Scientist: The target is a TIM barrel protein from the Terrabacteria group.

Target sequence: NCHVHLKNVRNPAMDKCYAENKSFLRSIPEGVFTVPGDPEGCVDFPTVFQLLDEYNYEGWLVVEAEQDPAKANPLDYARMARAYVNKYTGL

Starting minibinder sequence: QRWSRAPRVRVERHGNYVFVRILASMRLRRGNRSRRLAFVFTLPLDETFEEAEEFAEELAERLADILEEV

Folding the sequences together gives this model.
């Protein structure tokens, strides 16, 4: 069935990387990408989860994280995202 | 809560970077509904292949634990 990929983005870092013409791979260490639940992220996940619930979505919810582990502890970010998904979906 | 699949790890090399992709997934049941939740992490590492794989395997196990914590 369907896959919903939950990615989050920090606009200031994205704007900088775009202005500097950085590739996707070179943007990761700059902190462009984060997870659902990060207050610095710009994606409106409450609306996303509301829509998924309204349509009774039963496919995959995939939290994606593209981060430099030296700058973003992957376990801390995973826990943040996991708690956020639980808060808005009850999973 | 129950695991639907074992965690998977893939290590890729791109120039001077080593990237680790970690897939940890679980099928969760709340009330009379069943949903699937996964983590797909892509992490640039500055380590050897063997050290990167060990790190990724340990992280995959921890990510699997985190899927269960709630």
């Amino acid at each position: 069935n369907c896959h919903v990929h939950l990615k989050n983005v920090r606009n200031p870092a994205m704007d900088k990387c775009y202005a500097e013409n950085k590739s996707f791979l070179r943007s990761i260490p700059e902190g462009v990408f984060t997870v659902p639940g990060d207050p610095e992220g710009c994606v409106d996940f409450p609306t996303v989860f509301q829509l998924l619930d309204e349509y009774n979505y039963e496919g995959w919810l995939v939290v994606e994280a593209e981060q430099d582990p030296a700058k973003a502890n992957p376990l801390d970010y995973a826990r943040m995202a996991r708690a956020y998904v639980n808060k808005y979906t009850g999973l | 809560q129950r695991w639907s699949r074992a965690p998977r790890v893939r290590v890729e090399r791109h120039g001077n970077y080593v990237f680790v992709r970690i897939l940890a997934s679980m099928r969760l049941r709340r009330g009379n509904r069943s949903r699937r939740l996964a983590f797909v992490f892509t992490l640039p590492l500055d380590e050897t292949f063997e050290e990167a794989e060990e790190f990724a395997e340990e992280l995959a196990e921890r990510l699997a634990d985190i899927l269960e914590e709630v």

Colleague: Every structure and binding outcome discussed here is a computational prediction, not a measurement.

Scientist: What does L63K/E69Y, in the binder's helix, do?

Colleague: This mutant is predicted to bind much more weakly. In the parent sequence, L63 grazes target L75 and A78, and E69 forms a salt bridge with target R79. The mutant cannot be placed reliably, so I can only infer that losing the bridge or bringing a charge near nonpolar residues hurts.

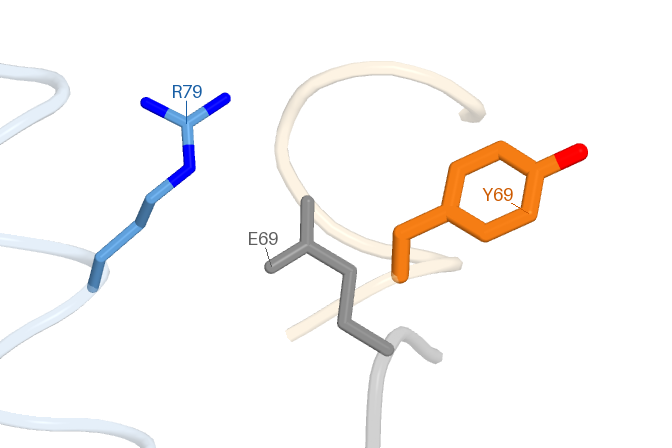
E69Y is overlaid on the earlier pose near target R79, with the old side chain gray, the new one orange and the target blue. Here and below, any dashes link polar atoms that lie close in one sampled model; only those that persist from model to model count as bonds in the text.

Scientist: Back on the starting sequence, what about L43Q/I66L?

Colleague: It is predicted to bind more weakly. On the binder's fourth strand, Q43 keeps leucine's contact with target P69 but loses P74. In the helix, L66 still meets target A78, R79 and R82 but loses L75. Either loss of nonpolar packing could be responsible.

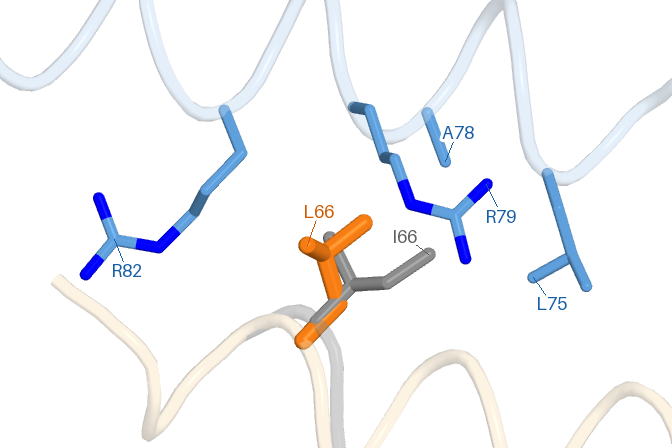
I66L is shown with target L75, A78, R79 and R82.

Scientist: And A38W/L43Q?

Colleague: That pair is predicted to bind far more weakly. Q43 again loses target P74. W38 keeps alanine's packing on target W60 and V62 and its backbone hydrogen bonds, and also reaches target H3, while binder F39 shifts from target A78 to A81. The bulky ring may disturb how the strand sits.

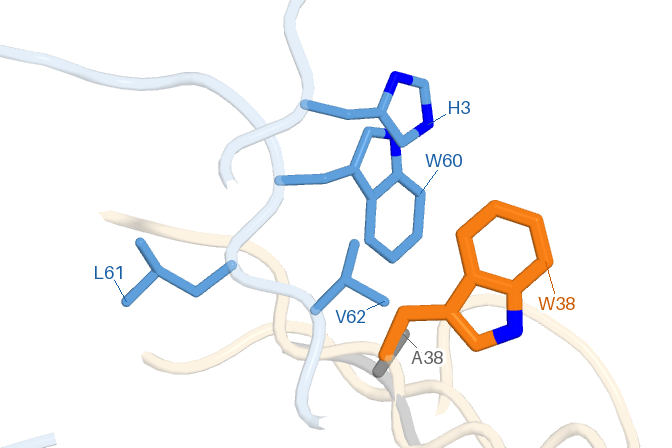
A38W appears beside target H3, W60, L61 and V62.

Scientist: How does R33T/F39E, on the same strand, fare?

Colleague: Much weaker binding is predicted. Position 33 trades a hydrogen bond to target N56 for contact with E58. F39 lies against target V63 and A78, whereas glutamate keeps only A78. Burying a carboxylate there is probably costly, though R33T may contribute.

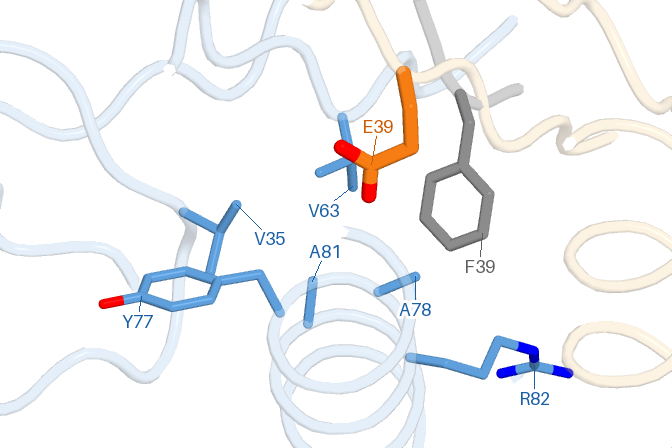
F39E is drawn among target residues including V63, Y77 and A78.

Scientist: What happens with L37K/L45E?

Colleague: The mutant is predicted to bind much more weakly, and no dependable arrangement of the complex emerges. In the parent sequence, L37 nestles against target L61, R82 and V85, while L45 only brushes target P69. I suspect lysine suits that largely nonpolar site poorly, especially beside an arginine.

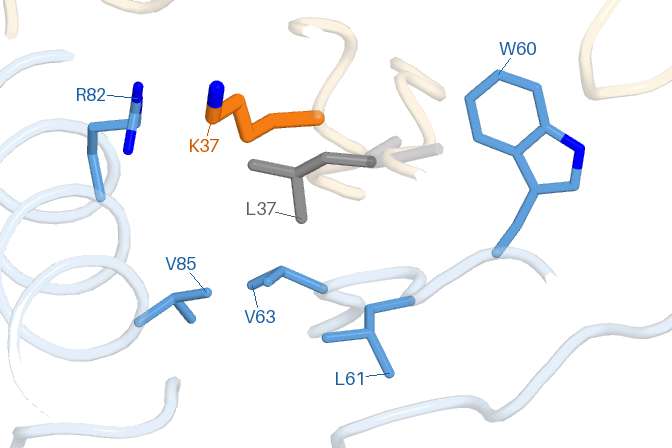
L37K is shown with target W60, L61, V63, R82 and V85.

Scientist: And L45F/R62H?

Colleague: Predicted binding is about the same, so the parent sequence stays. F45 has no stable contact where leucine skimmed target P69, and H62 in the helix rests on target L75 as arginine did. Neither original side chain seems essential.

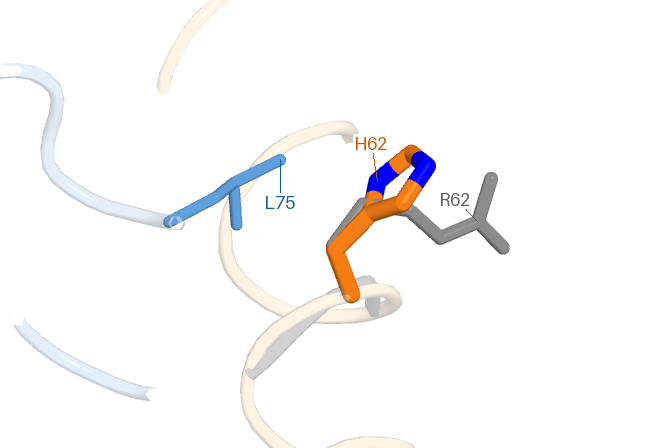
R62H appears next to target L75.

Scientist: What about F41Y/L59W?

Colleague: This one is predicted to bind more weakly. Y41 retains target A65, P74 and A78 and adds a hydrogen bond to the A78 backbone. In the helix, W59 retains target P74 and L75. The contacts don't explain the decline, although larger side chains might crowd this shared patch.

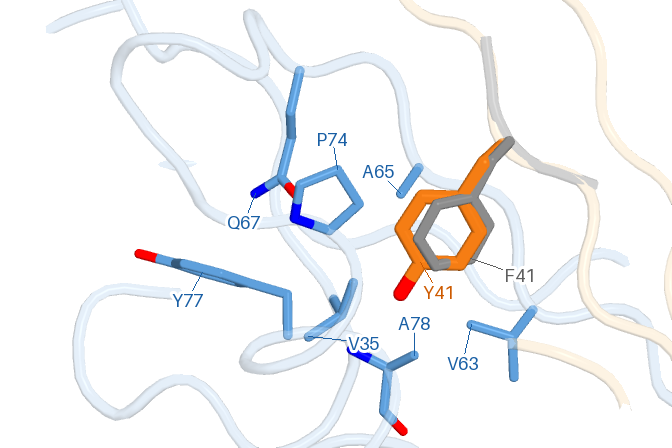
F41Y is drawn among target residues including A65, P74 and A78.

Scientist: What does S34P/P44L do?

Colleague: It is predicted to bind more tightly. Position 34 stays in marginal contact with target E58. At the strand's other end, P44 touches target I28, Q67 and D68, whereas L44 packs against target L25, I28 and P29 and makes a backbone hydrogen bond with Q67. Leucine has the backbone NH that proline lacks, which plausibly helps strand pairing, though S34P may share the credit. Both mutations enter the parent sequence.

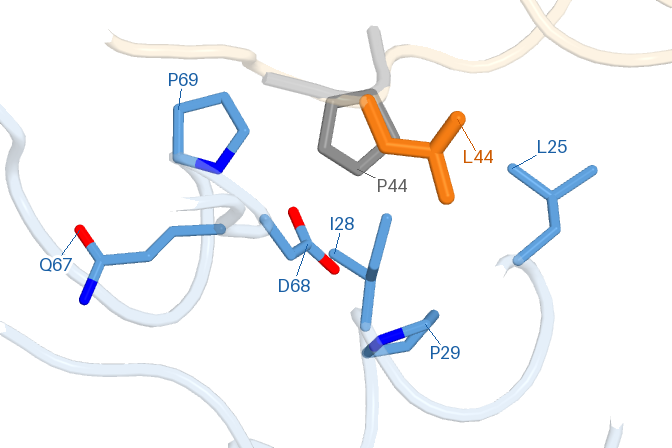
P44L is shown with target L25, I28, P29, Q67, D68 and P69.

Scientist: On that background, how is R2K/L67A?

Colleague: Weaker binding is predicted. Position 2, on the first strand, has no lasting target contact either way, and position 67 in the helix keeps its backbone hydrogen bond to target R82. Binder R30 loses its packing against target L91, but there is no clear explanation.

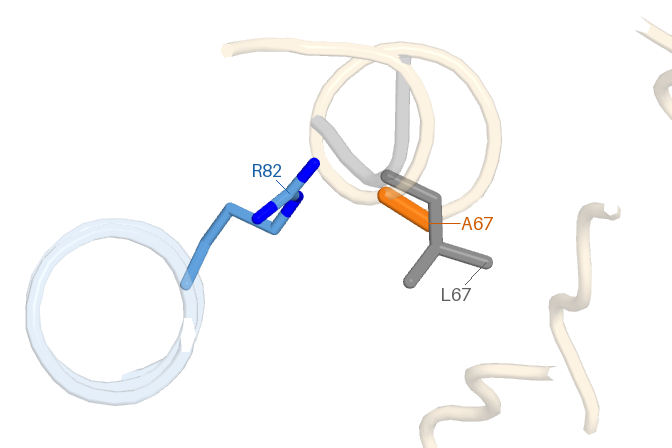
L67A appears beside target R82.

Scientist: And R36I/A38F?

Colleague: The mutant is predicted to bind far more weakly. I36 keeps target W60 and L61 but loses arginine's contact with target G59 and hydrogen bond to the E58 backbone. F38 keeps alanine's partners, yet binder F41 loses target P74. Both aromatic replacements at 38 accompany large declines, suggesting limited room, though neither comes alone.

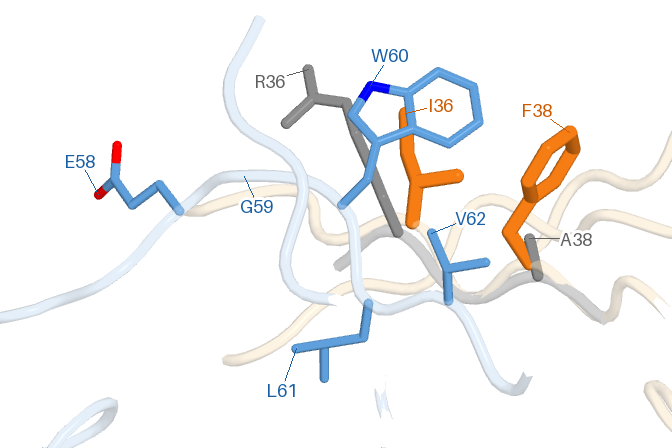
R36I/A38F is drawn with target E58, G59, W60, L61 and V62.

Scientist: What comes of F41D/I66Y?

Colleague: Binding is predicted to be much weaker. F41 covers target P74 and A78, while the short, charged aspartate hardly reaches target A65 and P74. Y66 keeps target R79 and R82 but loses L75 and A78. Both mutations appear to uncover the nonpolar face of the target's helix.

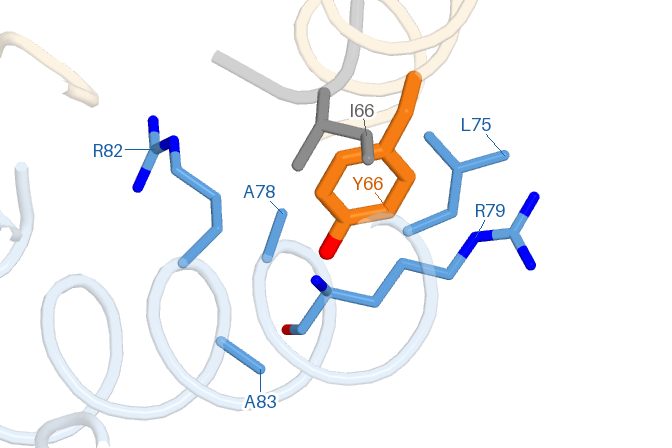
I66Y is shown with target L75, A78, R79, R82 and A83.

Scientist: How about F19L/V40D?

Colleague: This pair is predicted to bind more tightly and joins the parent sequence. On the third strand, L19 grazes target L25, where F19 had no steady contact. D40 keeps the backbone hydrogen bonds to target V63 and A65, but loses valine's packing on target V62 and E64 and sits near E64's like charge. These contacts don't account for the gain.

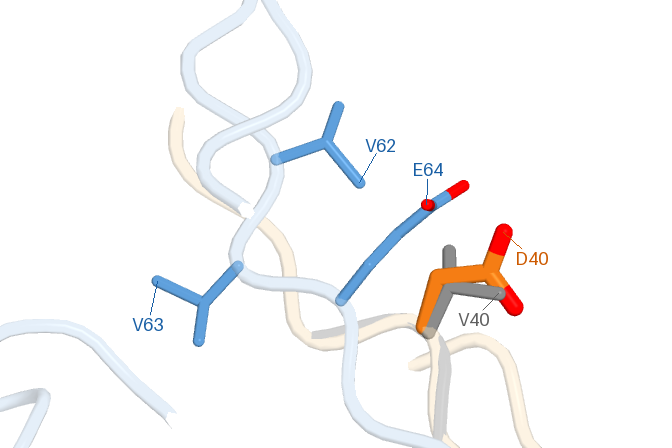
V40D appears with target V62, V63 and E64.

Scientist: What does L63G/I66Y do to it?

Colleague: The result is predicted to bind much more weakly. L63 lightly touches target P74, L75 and A78, and glycine only L75. Y66 keeps target L75 and R79 but loses A78 and R82. Glycine may destabilize the binder's helix, and tyrosine may fit worse than isoleucine.

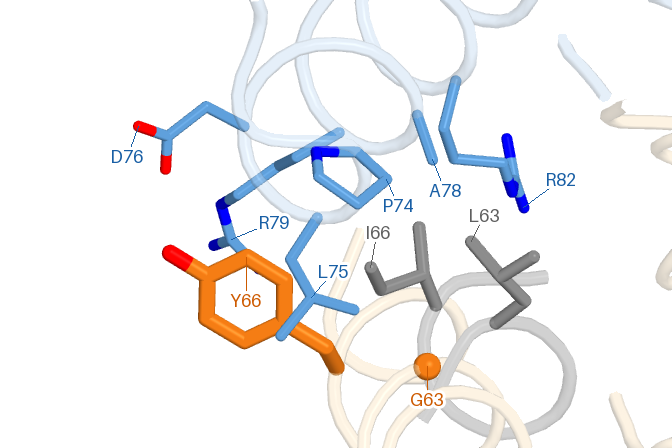
L63G/I66Y is drawn with target P74, L75, D76, A78, R79 and R82.

Scientist: And L19F/L37K?

Colleague: Far weaker binding is predicted, even though the restored F19 contacts target L25 and I28. K37 loses leucine's hold on target L61 and V85, lying against target L91 and the like-charged R82. Lost hydrophobic packing and repulsion would fit both mutants containing L37K.

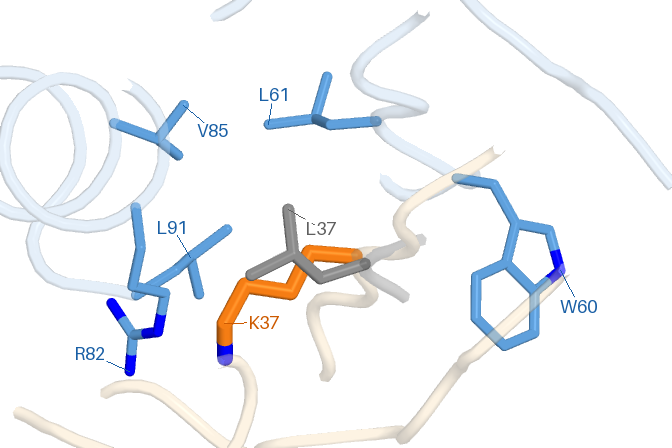
L37K is shown beside target W60, L61, R82, V85 and L91.

Scientist: What about S25M/L45M?

Colleague: It is predicted to bind about as tightly as the parent sequence, which is retained. M25, on the third strand, meets target W60 as serine did, and M45 takes over leucine's contact with target P69. Neither methionine finds a new partner.

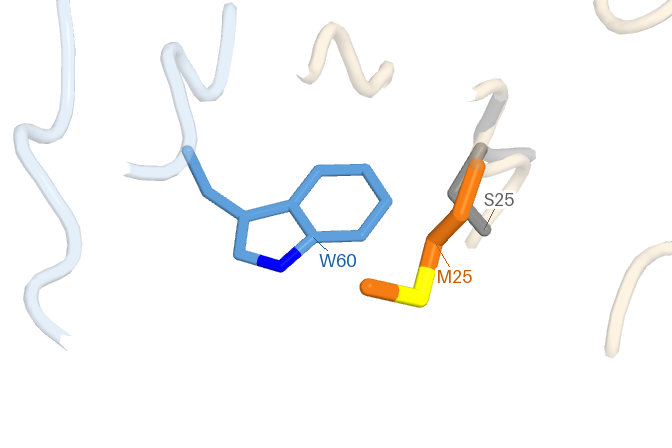
S25M appears next to target W60.

Scientist: How does L19I/L63R compare?

Colleague: This mutant is predicted to bind much more weakly. I19 loses the faint contact with target L25. R63 presses on target A78, which leucine only skimmed, and binder F41 loses target P74. As with lysine, a long, charged side chain at 63 may disrupt nearby nonpolar packing.

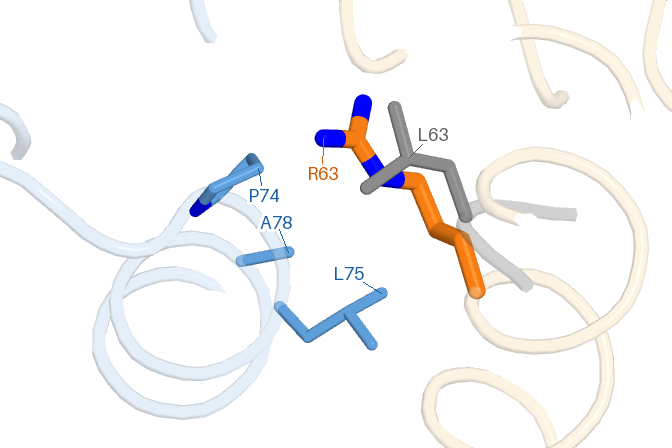
L63R is drawn with target P74, L75 and A78.

Scientist: And R27Y/F55V?

Colleague: Predicted binding is essentially unchanged, and neither mutation is kept. Y27, on the third strand, lies against target W60 as arginine did. V55, in the helix, gives up a glancing contact with target P69 that apparently matters little.

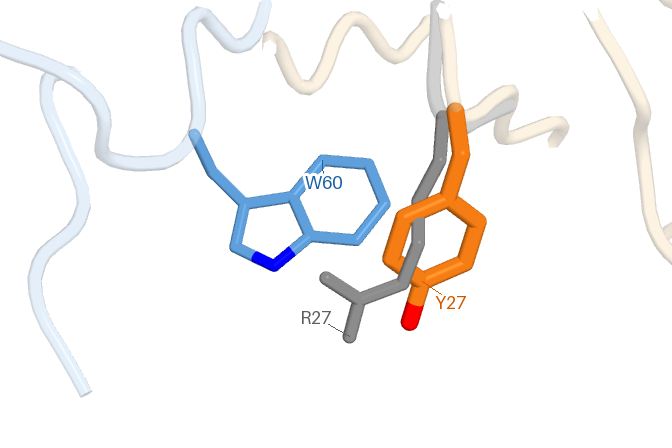
R27Y is shown beside target W60.

Scientist: What happens with R35I/V70A?

Colleague: It is predicted to bind more tightly, so both mutations are carried forward. R35 packs only against target L91, while I35 reaches target Y57, L61 and L91, a hydrophobic cluster that should suit isoleucine. The terminal A70 keeps valine's contacts with target R82 and N86. Binder R30 also moves from target G90 and L91 to T89 and a salt bridge with D53, so the gain may have several sources.

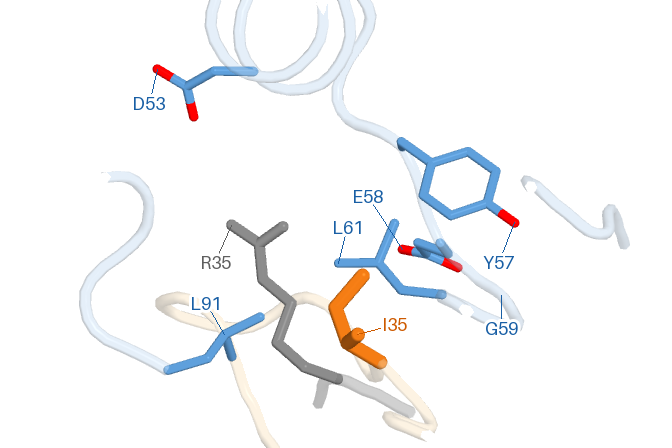
R35I appears with target D53, Y57, E58, G59, L61 and L91.

Scientist: And R30K/R36P?

Colleague: The mutant is predicted to bind about equally well, leaving the parent sequence in place. K30 preserves the salt bridge to target D53 and the hydrogen bond to the T89 backbone, but not the packing on T89. P36 keeps target W60 and L61 and exchanges a backbone hydrogen bond with target G59 for packing, consistent with proline's missing NH.

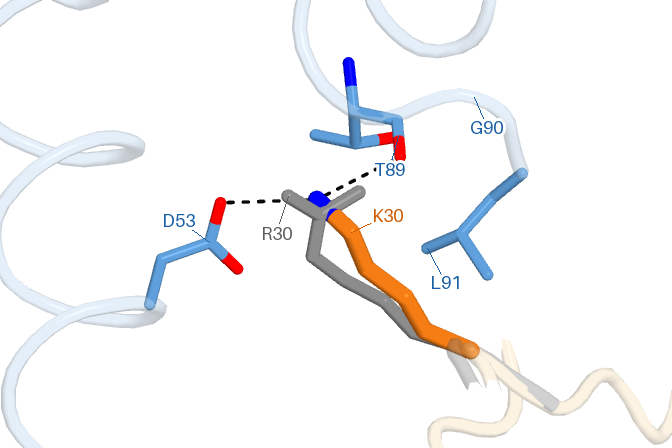
R30K is drawn with target D53, T89, G90 and L91.

Scientist: Which design is best overall?

Colleague: The one carrying F19L/S34P/R35I/V40D/P44L/V70A. It is predicted to bind far more tightly than the start, with a confidently modelled interface.

Final sequence: QRWSRAPRVRVERHGNYVLVRILASMRLRRGNRPIRLAFDFTLLLDETFEEAEEFAEELAERLADILEEA

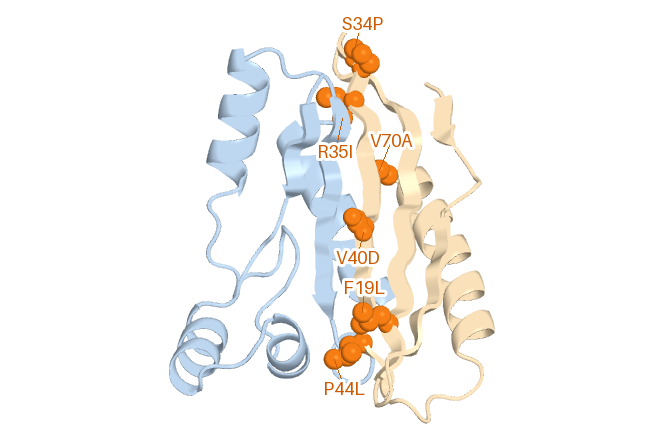
The whole final complex shows the target in pale blue and the binder in pale orange, with side chains that differ from the start as orange spheres.

Scientist: So what does this target want from a binder?

Colleague: The predictions favor a strand, binder residues 34 to 44, whose backbone pairs with the target from G59 to Q67, supported by nonpolar side chains. Binder I35 and L37 cover the patch around target L61, V85 and L91, and binder L44 reaches target L25, I28 and P29. Binder F39, F41 and L43, with L59 and I66 from the helix, cover the surface around target P74, L75 and A78. The predictions also favor a small alanine at binder position 38 and leucine at 63. Either arginine or lysine at 30 can pair with target D53, aspartate is accepted at 40, and positions 25, 27, 45, 55 and 62 tolerate the replacements tried.

Because the mutations come in pairs, each preference is an inference. With that caution, the predictions argue against charge at binder positions 37, 39, 41 and 63, aromatic bulk at 38 and 66, glutamine at 43 and glycine at 63.